The target is a DUF6894 domain-containing protein from Methylobacterium, possibly a single domain of the full protein. The site combines a helix, carrying the acidic E34, E38 and D42 and the small A35 and A39, with nearby strands and loops that present F7, S14 and L20.

Target sequence: MRYFTDFTDDRGLSRDEEGLPFADCHAACLSATEALVEAAQDRLRVRADRPAPGDAGLVLETRVRDATGSTVFRARLTLDLDWQAADG

The binder is a nanobody, numbered sequentially along its chain, and it starts as: QVQLVESGGGLVQAGGSLRLSCAASGYTGSILYTGWYRQAPGKERELVAGIFSRSGSTYYADSVKGRFTISRDNAKNTVYLQMNSLKPEDTAVYYCAALVREDGFRTYWGQGTQVTVSS

Modelled complex:
């Protein structure tokens, strides 16, 4: 069955127009989840600058749609940065 | 520009083996999932096998379990399909497709390679 994997970050929504057949929903959802984690790693690894004081973090989201256009899965990854929290 | 190039197809007798290759190039992000698909004349394109790049988890259609093996060579950015114990029913054009993360997720397809299994 064909599934469509959408991605959202601070730059907006990237809609999957073509889709890709998977064995079932679980396979498509696993693909989307692994992709979300990798996107977060890329955002953290490839940047030349370190997180700086004042950076709020990272919010990434993926959605899997089926052939009817219905969302059948969502995954959201949030990294919250809390500078100086240890000394309260 | 992302390109997927299949190779390794051909004519083989039933019971024989072939190894298909899918070489990926031109991507700026990462390849998340690669699948092999096949289309026989007059039929719909069907999923044969898939592999997730990071976890290495694999999937196989019931019709090929135990006979086909999908694998990935990270150094060459190439995904293989080892096809053993081939049957005439395996005759098809085989395509690779990949889900690639760039700004968002995009699907790319190769041009296909013909596999013909004679009895």
């Amino acid at each position: 069955m064909r599934y469509f994997t959408d991605f959202t970050d601070d730059r907006g929504l990237s809609r999957d127009e073509e889709g890709l057949p998977f064995a079932d929903c679980h396979a498509a959802c696993l693909s989307a989840t692994e992709a979300l984690v990798e996107a977060a790693q890329d955002r953290l690894r490839v940047r030349a600058d370190r997180p700086a004081p004042g950076d709020a973090g990272l919010v990434l989201e993926t959605r899997v749609r089926d052939a009817t256009g219905s969302t059948v899965f969502r995954a959201r990854l949030t990294l919250d940065l809390d500078w100086q929290a240890a000394d309260g | 520009q992302v390109q997927l190039v299949e190779s390794g197809g051909g004519l083989v007798q039933a019971g024989g083996s072939l190894r298909l290759s899918c070489a990926a190039s031109g991507y700026t992000g990462s390849i998340l999932y690669t699948g092999w698909y096949r289309q026989a004349p007059g039929k719909e394109r069907e999923l044969v096998a898939g592999i997730f790049s990071r976890s290495g988890s694999t999937y196989y259609a019931d019709s090929v379990k135990g006979r086909f093996t999908i694998s990935r060579d990270n150094a060459k950015n190439t995904v293989y399909l080892q096809m053993n114990s081939l049957k005439p029913e395996d005759t098809a054009v085989y395509y690779c497709a990949a889900l690639v993360r760039e700004d968002g997720f995009r699907t790319y397809w190769g041009q296909g390679t013909q596999v013909t299994v004679s009895s």

All structures and effects on binding here are computed predictions, not laboratory measurements.

## Candidate 1: L32R and S55F

Engineered into the starting design, L32R and S55F loosen predicted binding. Binder L32, in CDR1, rests against target A35, while S55, in CDR2, only grazes E34. With both enlarged, no reliable pose emerges. Crowding is plausible, but neither mutation can be singled out.

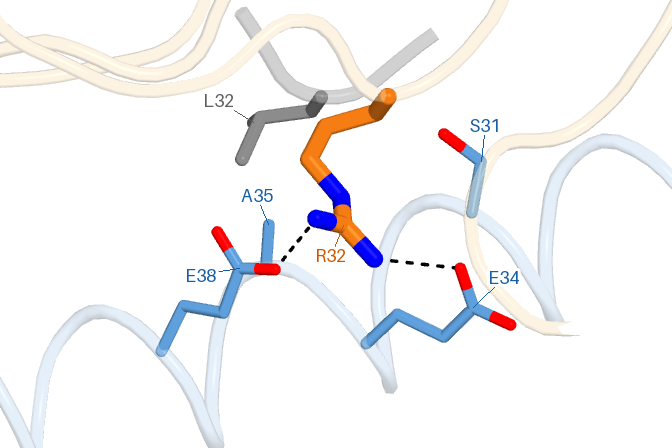
L32R near target S31, E34, A35 and E38, with the old side chain gray, the new one orange and target residues blue. Here and below, any dashes link polar atoms that lie close in one sampled model; some don't hold up in repeat predictions, and the text doesn't count them.

## Candidate 2: L32Y, R101N and D103I

Predicted binding after L32Y, R101N and D103I is worse than that of the starting design. In CDR3, R101 and D103 form salt bridges with target D42 and R11. The candidate removes both charges and puts a ring where L32 meets A35, leaving its placement uncertain.

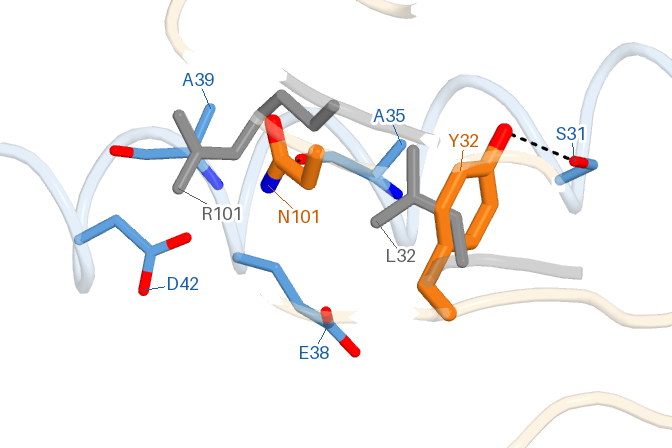
R101N and L32Y near target S31, A35, E38, A39 and D42.

## Candidate 3: Y33H

Y33H is being evaluated, and the result is predicted to bind far more tightly. In CDR1, Y33 lies against target L20 and F22, whereas the smaller histidine makes no lasting contact. The binder shifts: L32 reaches target A39 and D42, and F52 reaches A35, while framework Y37 loses its hydrogen bond to the backbone of target P21.

Perhaps the tyrosine was holding the binder away from a better fit on the helix. This becomes the working design.

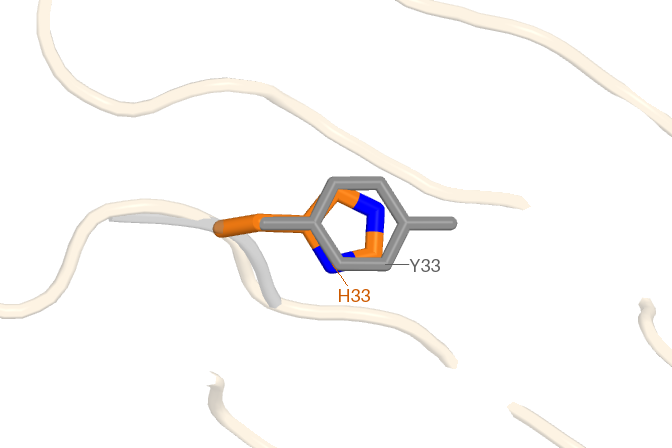
Y33H, with the old binder laid onto the new pose and no target residue close enough to draw.

## Candidate 4: F52W and D103S

Introduced together, F52W and D103S greatly loosen modelled binding. F52, in CDR2, covers target S31, E34, A35 and E38, and D103 pairs with R11. With a larger ring and that charge gone, the binder has no dependable pose.

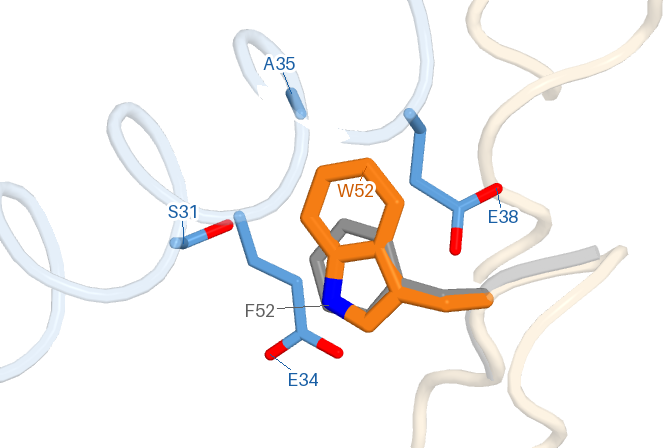
F52W, laid onto the earlier pose, near target S31, E34, A35 and E38.

## Candidate 5: S55D

Expected binding after S55D is far worse than that of the working design. Since the shift, S55 hydrogen-bonds to target E34 and E38. Aspartate brings a negative charge to these glutamates, so repulsion may explain why no clear pose remains.

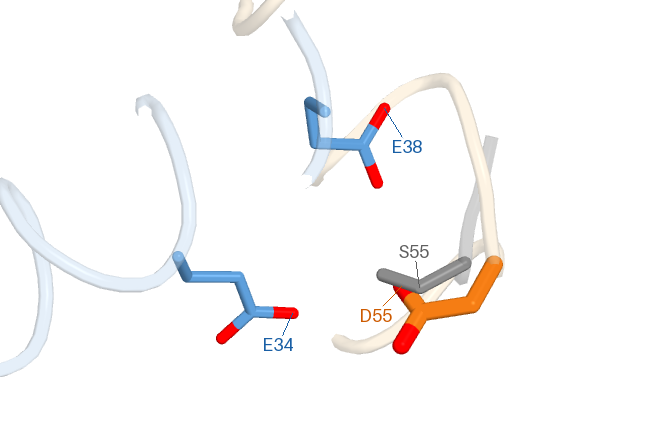
S55D, laid onto the earlier pose, near target E34 and E38.

## Candidate 6: F52N and F105L

With F52N and F105L, the result is a looser binder in the prediction. N52 trades the ring's broad cover of the helix for hydrogen bonds to target S31 and E34. In CDR3, F105 contacts target F7, S14 and A39, but leucine meets T5 and A35 instead. The binder moves, and L32 slips from A39 and D42 back to A35, partly undoing the earlier shift.

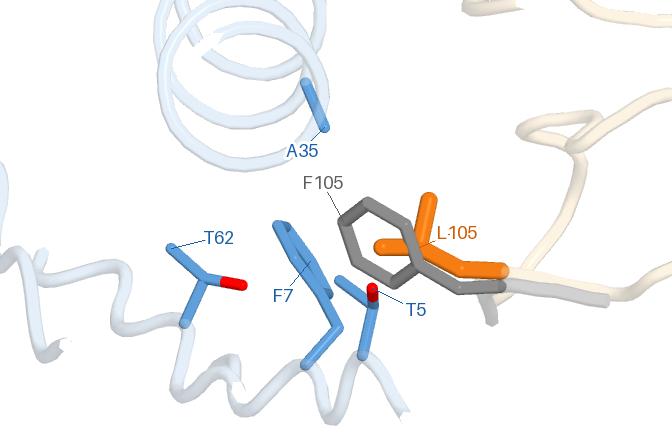
F105L, with the old binder laid onto the new pose, near target T5, F7, A35 and T62.

## Candidate 7: S55K, G104N and F105M

Built into the working design, S55K, G104N and F105M sharply weaken computed binding. Lysine might seem to suit target E34 and E38, but it replaces a compact hydrogen-bonding serine. CDR3 also loses a flexible glycine beside target S14 and the ring against F7. No firm pose is found, and the causes cannot be separated.

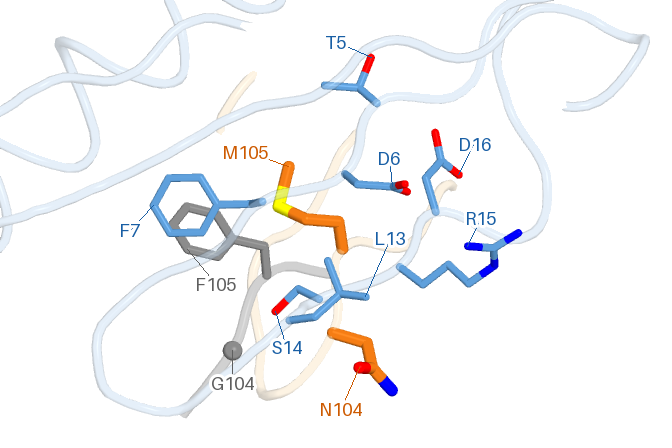
F105M and G104N near target T5, D6, F7 and L13 to D16.

## Candidate 8: R101K

Binding after R101K is predicted to be far worse. R101 now forms salt bridges with target D42 and D49. Lysine keeps the charge but lacks arginine's broad, flat tip, and the pose becomes unreliable. Positive charge alone is apparently not what this position needs.

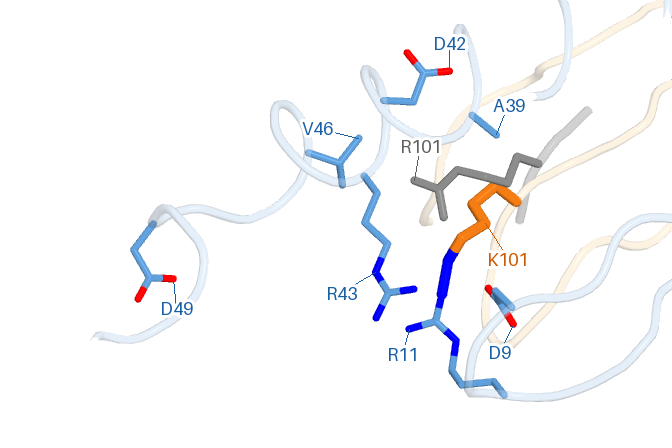
R101K near target D9, R11, A39, D42, R43, V46 and D49.

## Candidate 9: F105T

Next comes F105T, giving a far looser predicted binder with no settled pose. Threonine is probably too short and polar to replace the ring against the hydrophobic F7 and A39 of the target.

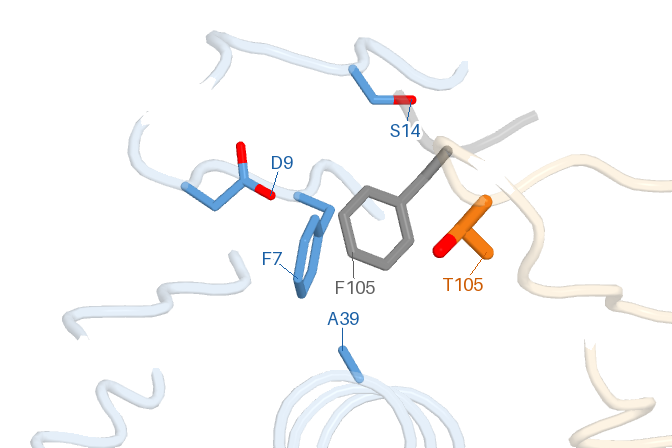
F105T near target F7, D9, S14 and A39.

## Candidate 10: S30Y and F105Q

Added to the working design, S30Y and F105Q greatly reduce expected binding. In CDR1, a bulky tyrosine replaces the serine that hydrogen-bonds to target D42, while polar glutamine replaces the ring beside F7. The placement is again uncertain, and either mutation could be responsible.

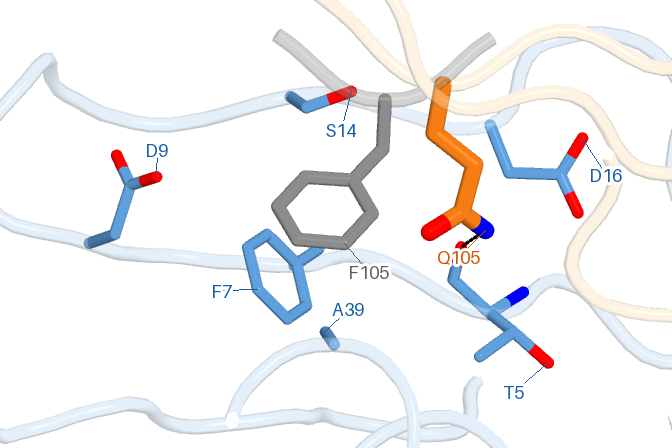
F105Q near target T5, F7, D9, S14, D16 and A39.

## Candidate 11: L99N

Modelled binding after L99N is far worse than that of the working design. L99, in CDR3, also leans on target F7. An amide is probably a poor partner for that hydrophobic ring, and no convincing pose survives.

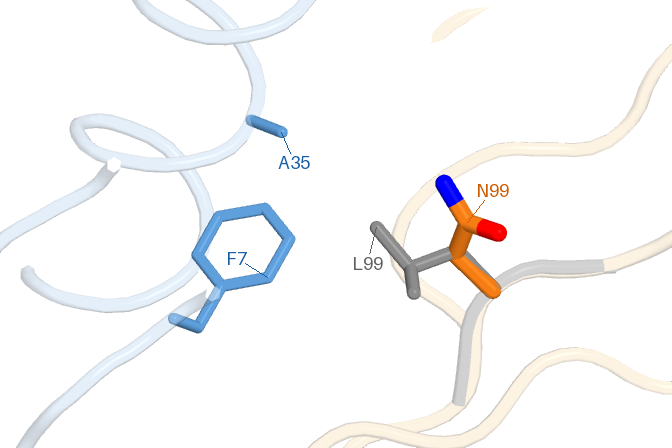
L99N, laid onto the earlier pose, near target F7 and A35.

## Candidate 12: F52L, R54F and D103Y

The test of F52L, R54F and D103Y yields a much weaker predicted binder. R54, in CDR2, runs along target E38, Q41, D42 and R45, with a salt bridge to D42, but phenylalanine touches only E34. L52 loses A35 and E38, and L32 leaves A39 and D42 as the binder shifts. Y103 makes new hydrogen bonds around target D9, R11 and G12, which apparently cannot offset the losses on the helix.

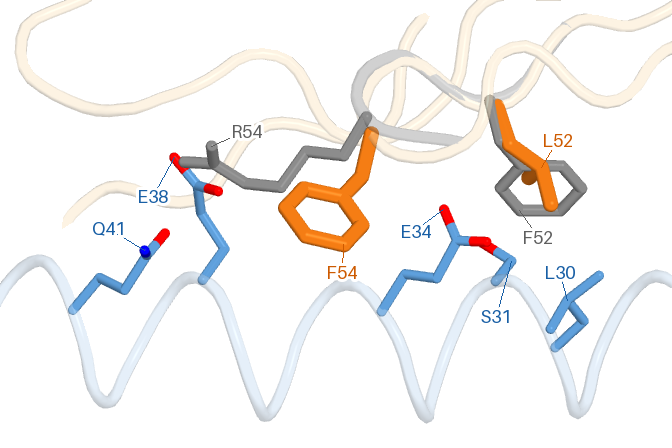
R54F and F52L, with the old binder laid onto the new pose, near target L30, S31, E34, E38 and Q41.

## Candidate 13: S30E and S55R

Engineered together, S30E and S55R loosen computed binding greatly, leaving no trustworthy pose. Both serines hydrogen-bond to the target's acidic helix. Glutamate may repel D42, and arginine may be too long to fit beside E34 and E38 despite its complementary charge.

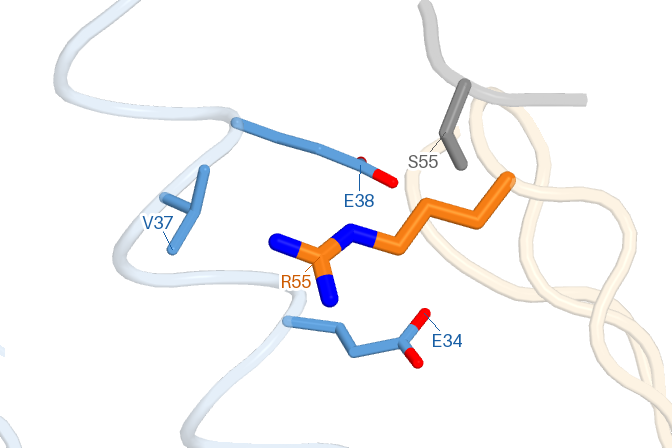
S55R near target E34, V37 and E38.

## Candidate 14: F52W, R101L and D103S

Predicted binding after F52W, R101L and D103S is better than that of the working design. W52 keeps the phenylalanine's helix contacts and adds a hydrogen bond to target E34. L101 gives up its salt bridges to nestle against F7, A39 and D42, and S103 swaps the R11 salt bridge for a backbone hydrogen bond to S14. Binder F105 gains target T5, A35 and T62.

Only R101L separates this from candidate 4, so leucine makes the difference in this background, probably by filling the hydrophobic patch. All three mutations carry forward.

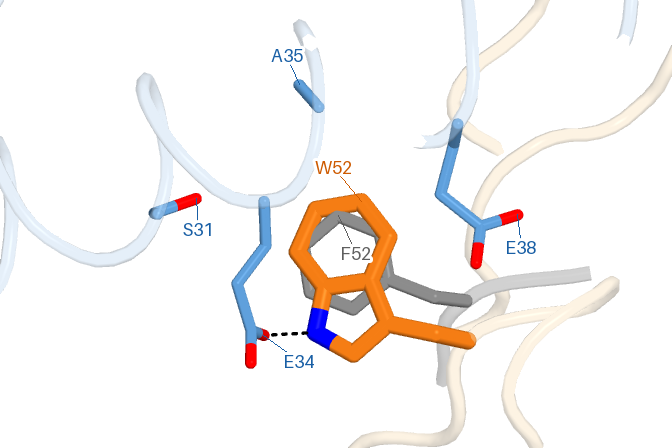
F52W near target S31, E34, A35 and E38.

## Candidate 15: L99F and F105P

With L99F and F105P under evaluation, the binder is expected to hold far more loosely. F99 reaches target T5 and L20, where leucine only brushed A35, but P105 keeps just F7 and A35, losing T5 and T62. The pose moves, costing L32 its contact with A39 and W52 its hydrogen bond. A ring at 99 does not seem to substitute for one at 105.

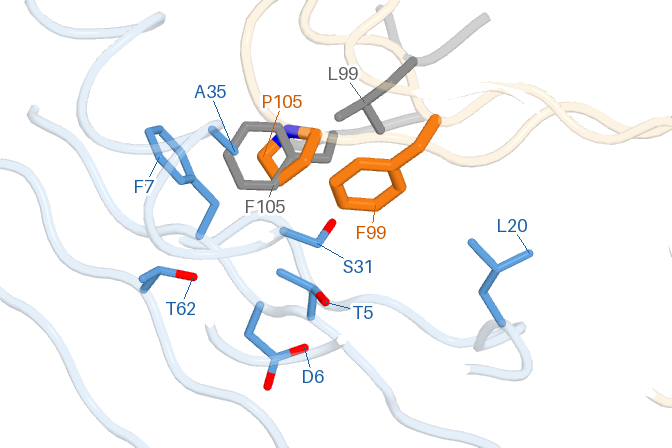
F105P and L99F near target T5, D6, F7, L20, S31, A35 and T62.

## Candidate 16: S53T

Placed in the working design, S53T roughly preserves predicted binding. Both side chains at this CDR2 position only skim target E38, so the extra methyl group has little to act on. W52 loses its hydrogen bond to E34 without evident cost. The working design keeps its serine.

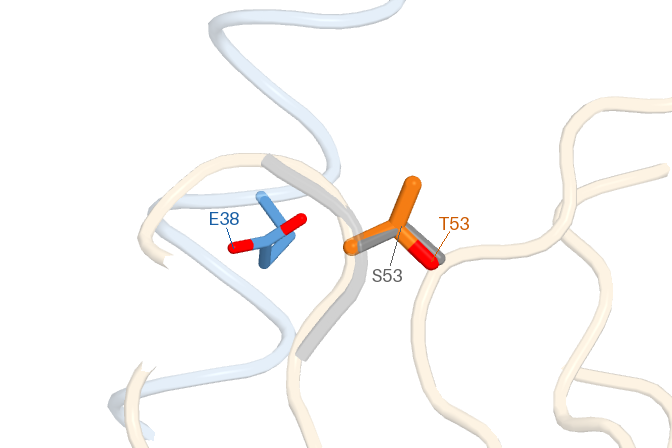
S53T near target E38.

## Candidate 17: G29D and R54Y

Computed binding after G29D and R54Y is better than that of the working design. In CDR1, glycine has no stable contact, while D29 makes a backbone hydrogen bond to target R45. Y54 loses the salt bridge to D42, but still lies along E38, Q41 and D42, now extends to R45, and hydrogen-bonds to both D42 and R45.

Tyrosine may suit this mix of charges because it bonds to either without repelling R45. Neither mutation is tested alone, and both carry forward.

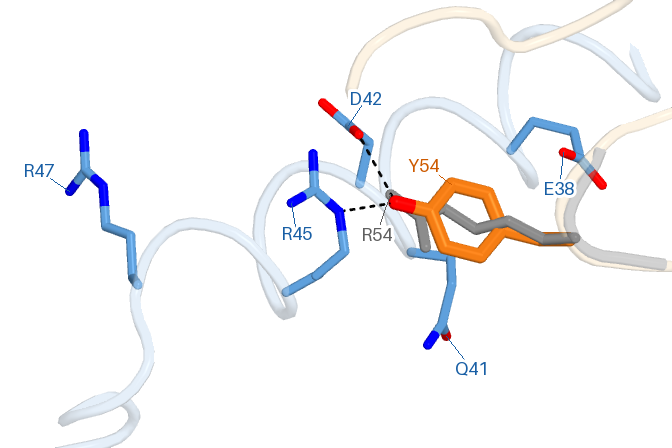
R54Y near target E38, Q41, D42, R45 and R47.

## Candidate 18: L32P

L32P produces a far looser binder in the prediction, with no well-defined pose. L32 sits against target E38, A39 and D42. Proline shortens that reach and restricts the backbone, which may distort CDR1.

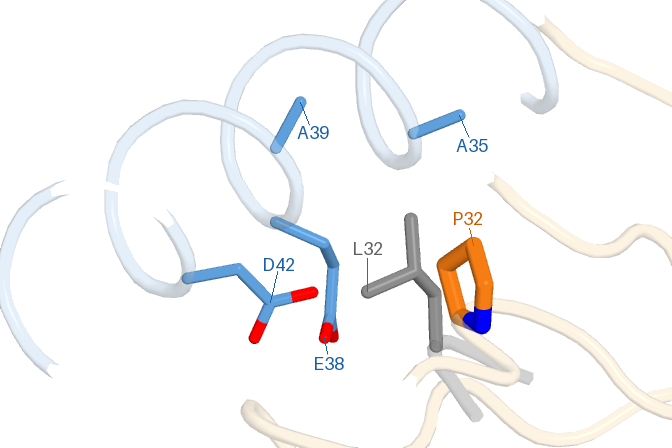
L32P near target A35, E38, A39 and D42.

## What this target wants

The best design is candidate 17, carrying G29D, Y33H, F52W, R54Y, R101L and D103S. It is predicted to bind far better than the start, with a confidently modelled interface.

Final sequence: QVQLVESGGGLVQAGGSLRLSCAASGYTDSILHTGWYRQAPGKERELVAGIWSYSGSTYYADSVKGRFTISRDNAKNTVYLQMNSLKPEDTAVYYCAALVLESGFRTYWGQGTQVTVSS

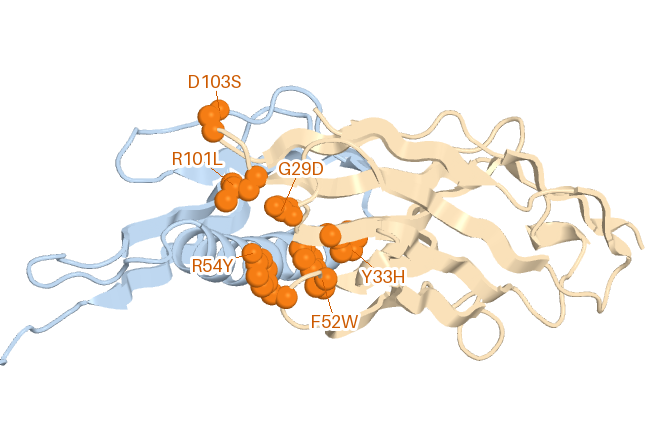
The final complex, with the target pale blue, the binder pale orange and side chains that differ from the start as orange spheres.

The predictions favor hydrophobic cover for target F7, A35 and A39, supplied by binder L32, L101 and F105. Every candidate replacing L32 or F105 fares worse, as does a polar residue at 99. Along the helix they favor an aromatic ring at 52, a small serine at 55 beside E38, and tyrosine at 54, paired with D29, near D42 and R45. Histidine is preferred to tyrosine at 33, apparently for the pose it allows. At the edges, binder S103 meets target S14, while Y37, T107 and W109 rest on L20 and P21.

The predictions argue against proline at 32, a small polar residue at 105 and acid at 55. Nor do they reward simply matching charges: candidates adding lysine or arginine near the acidic helix all fare worse, and the best design gives up its salt bridges for packing and hydrogen bonds. Mutations also need judging in combination, since F52W and D103S are favored only once L101 joins them.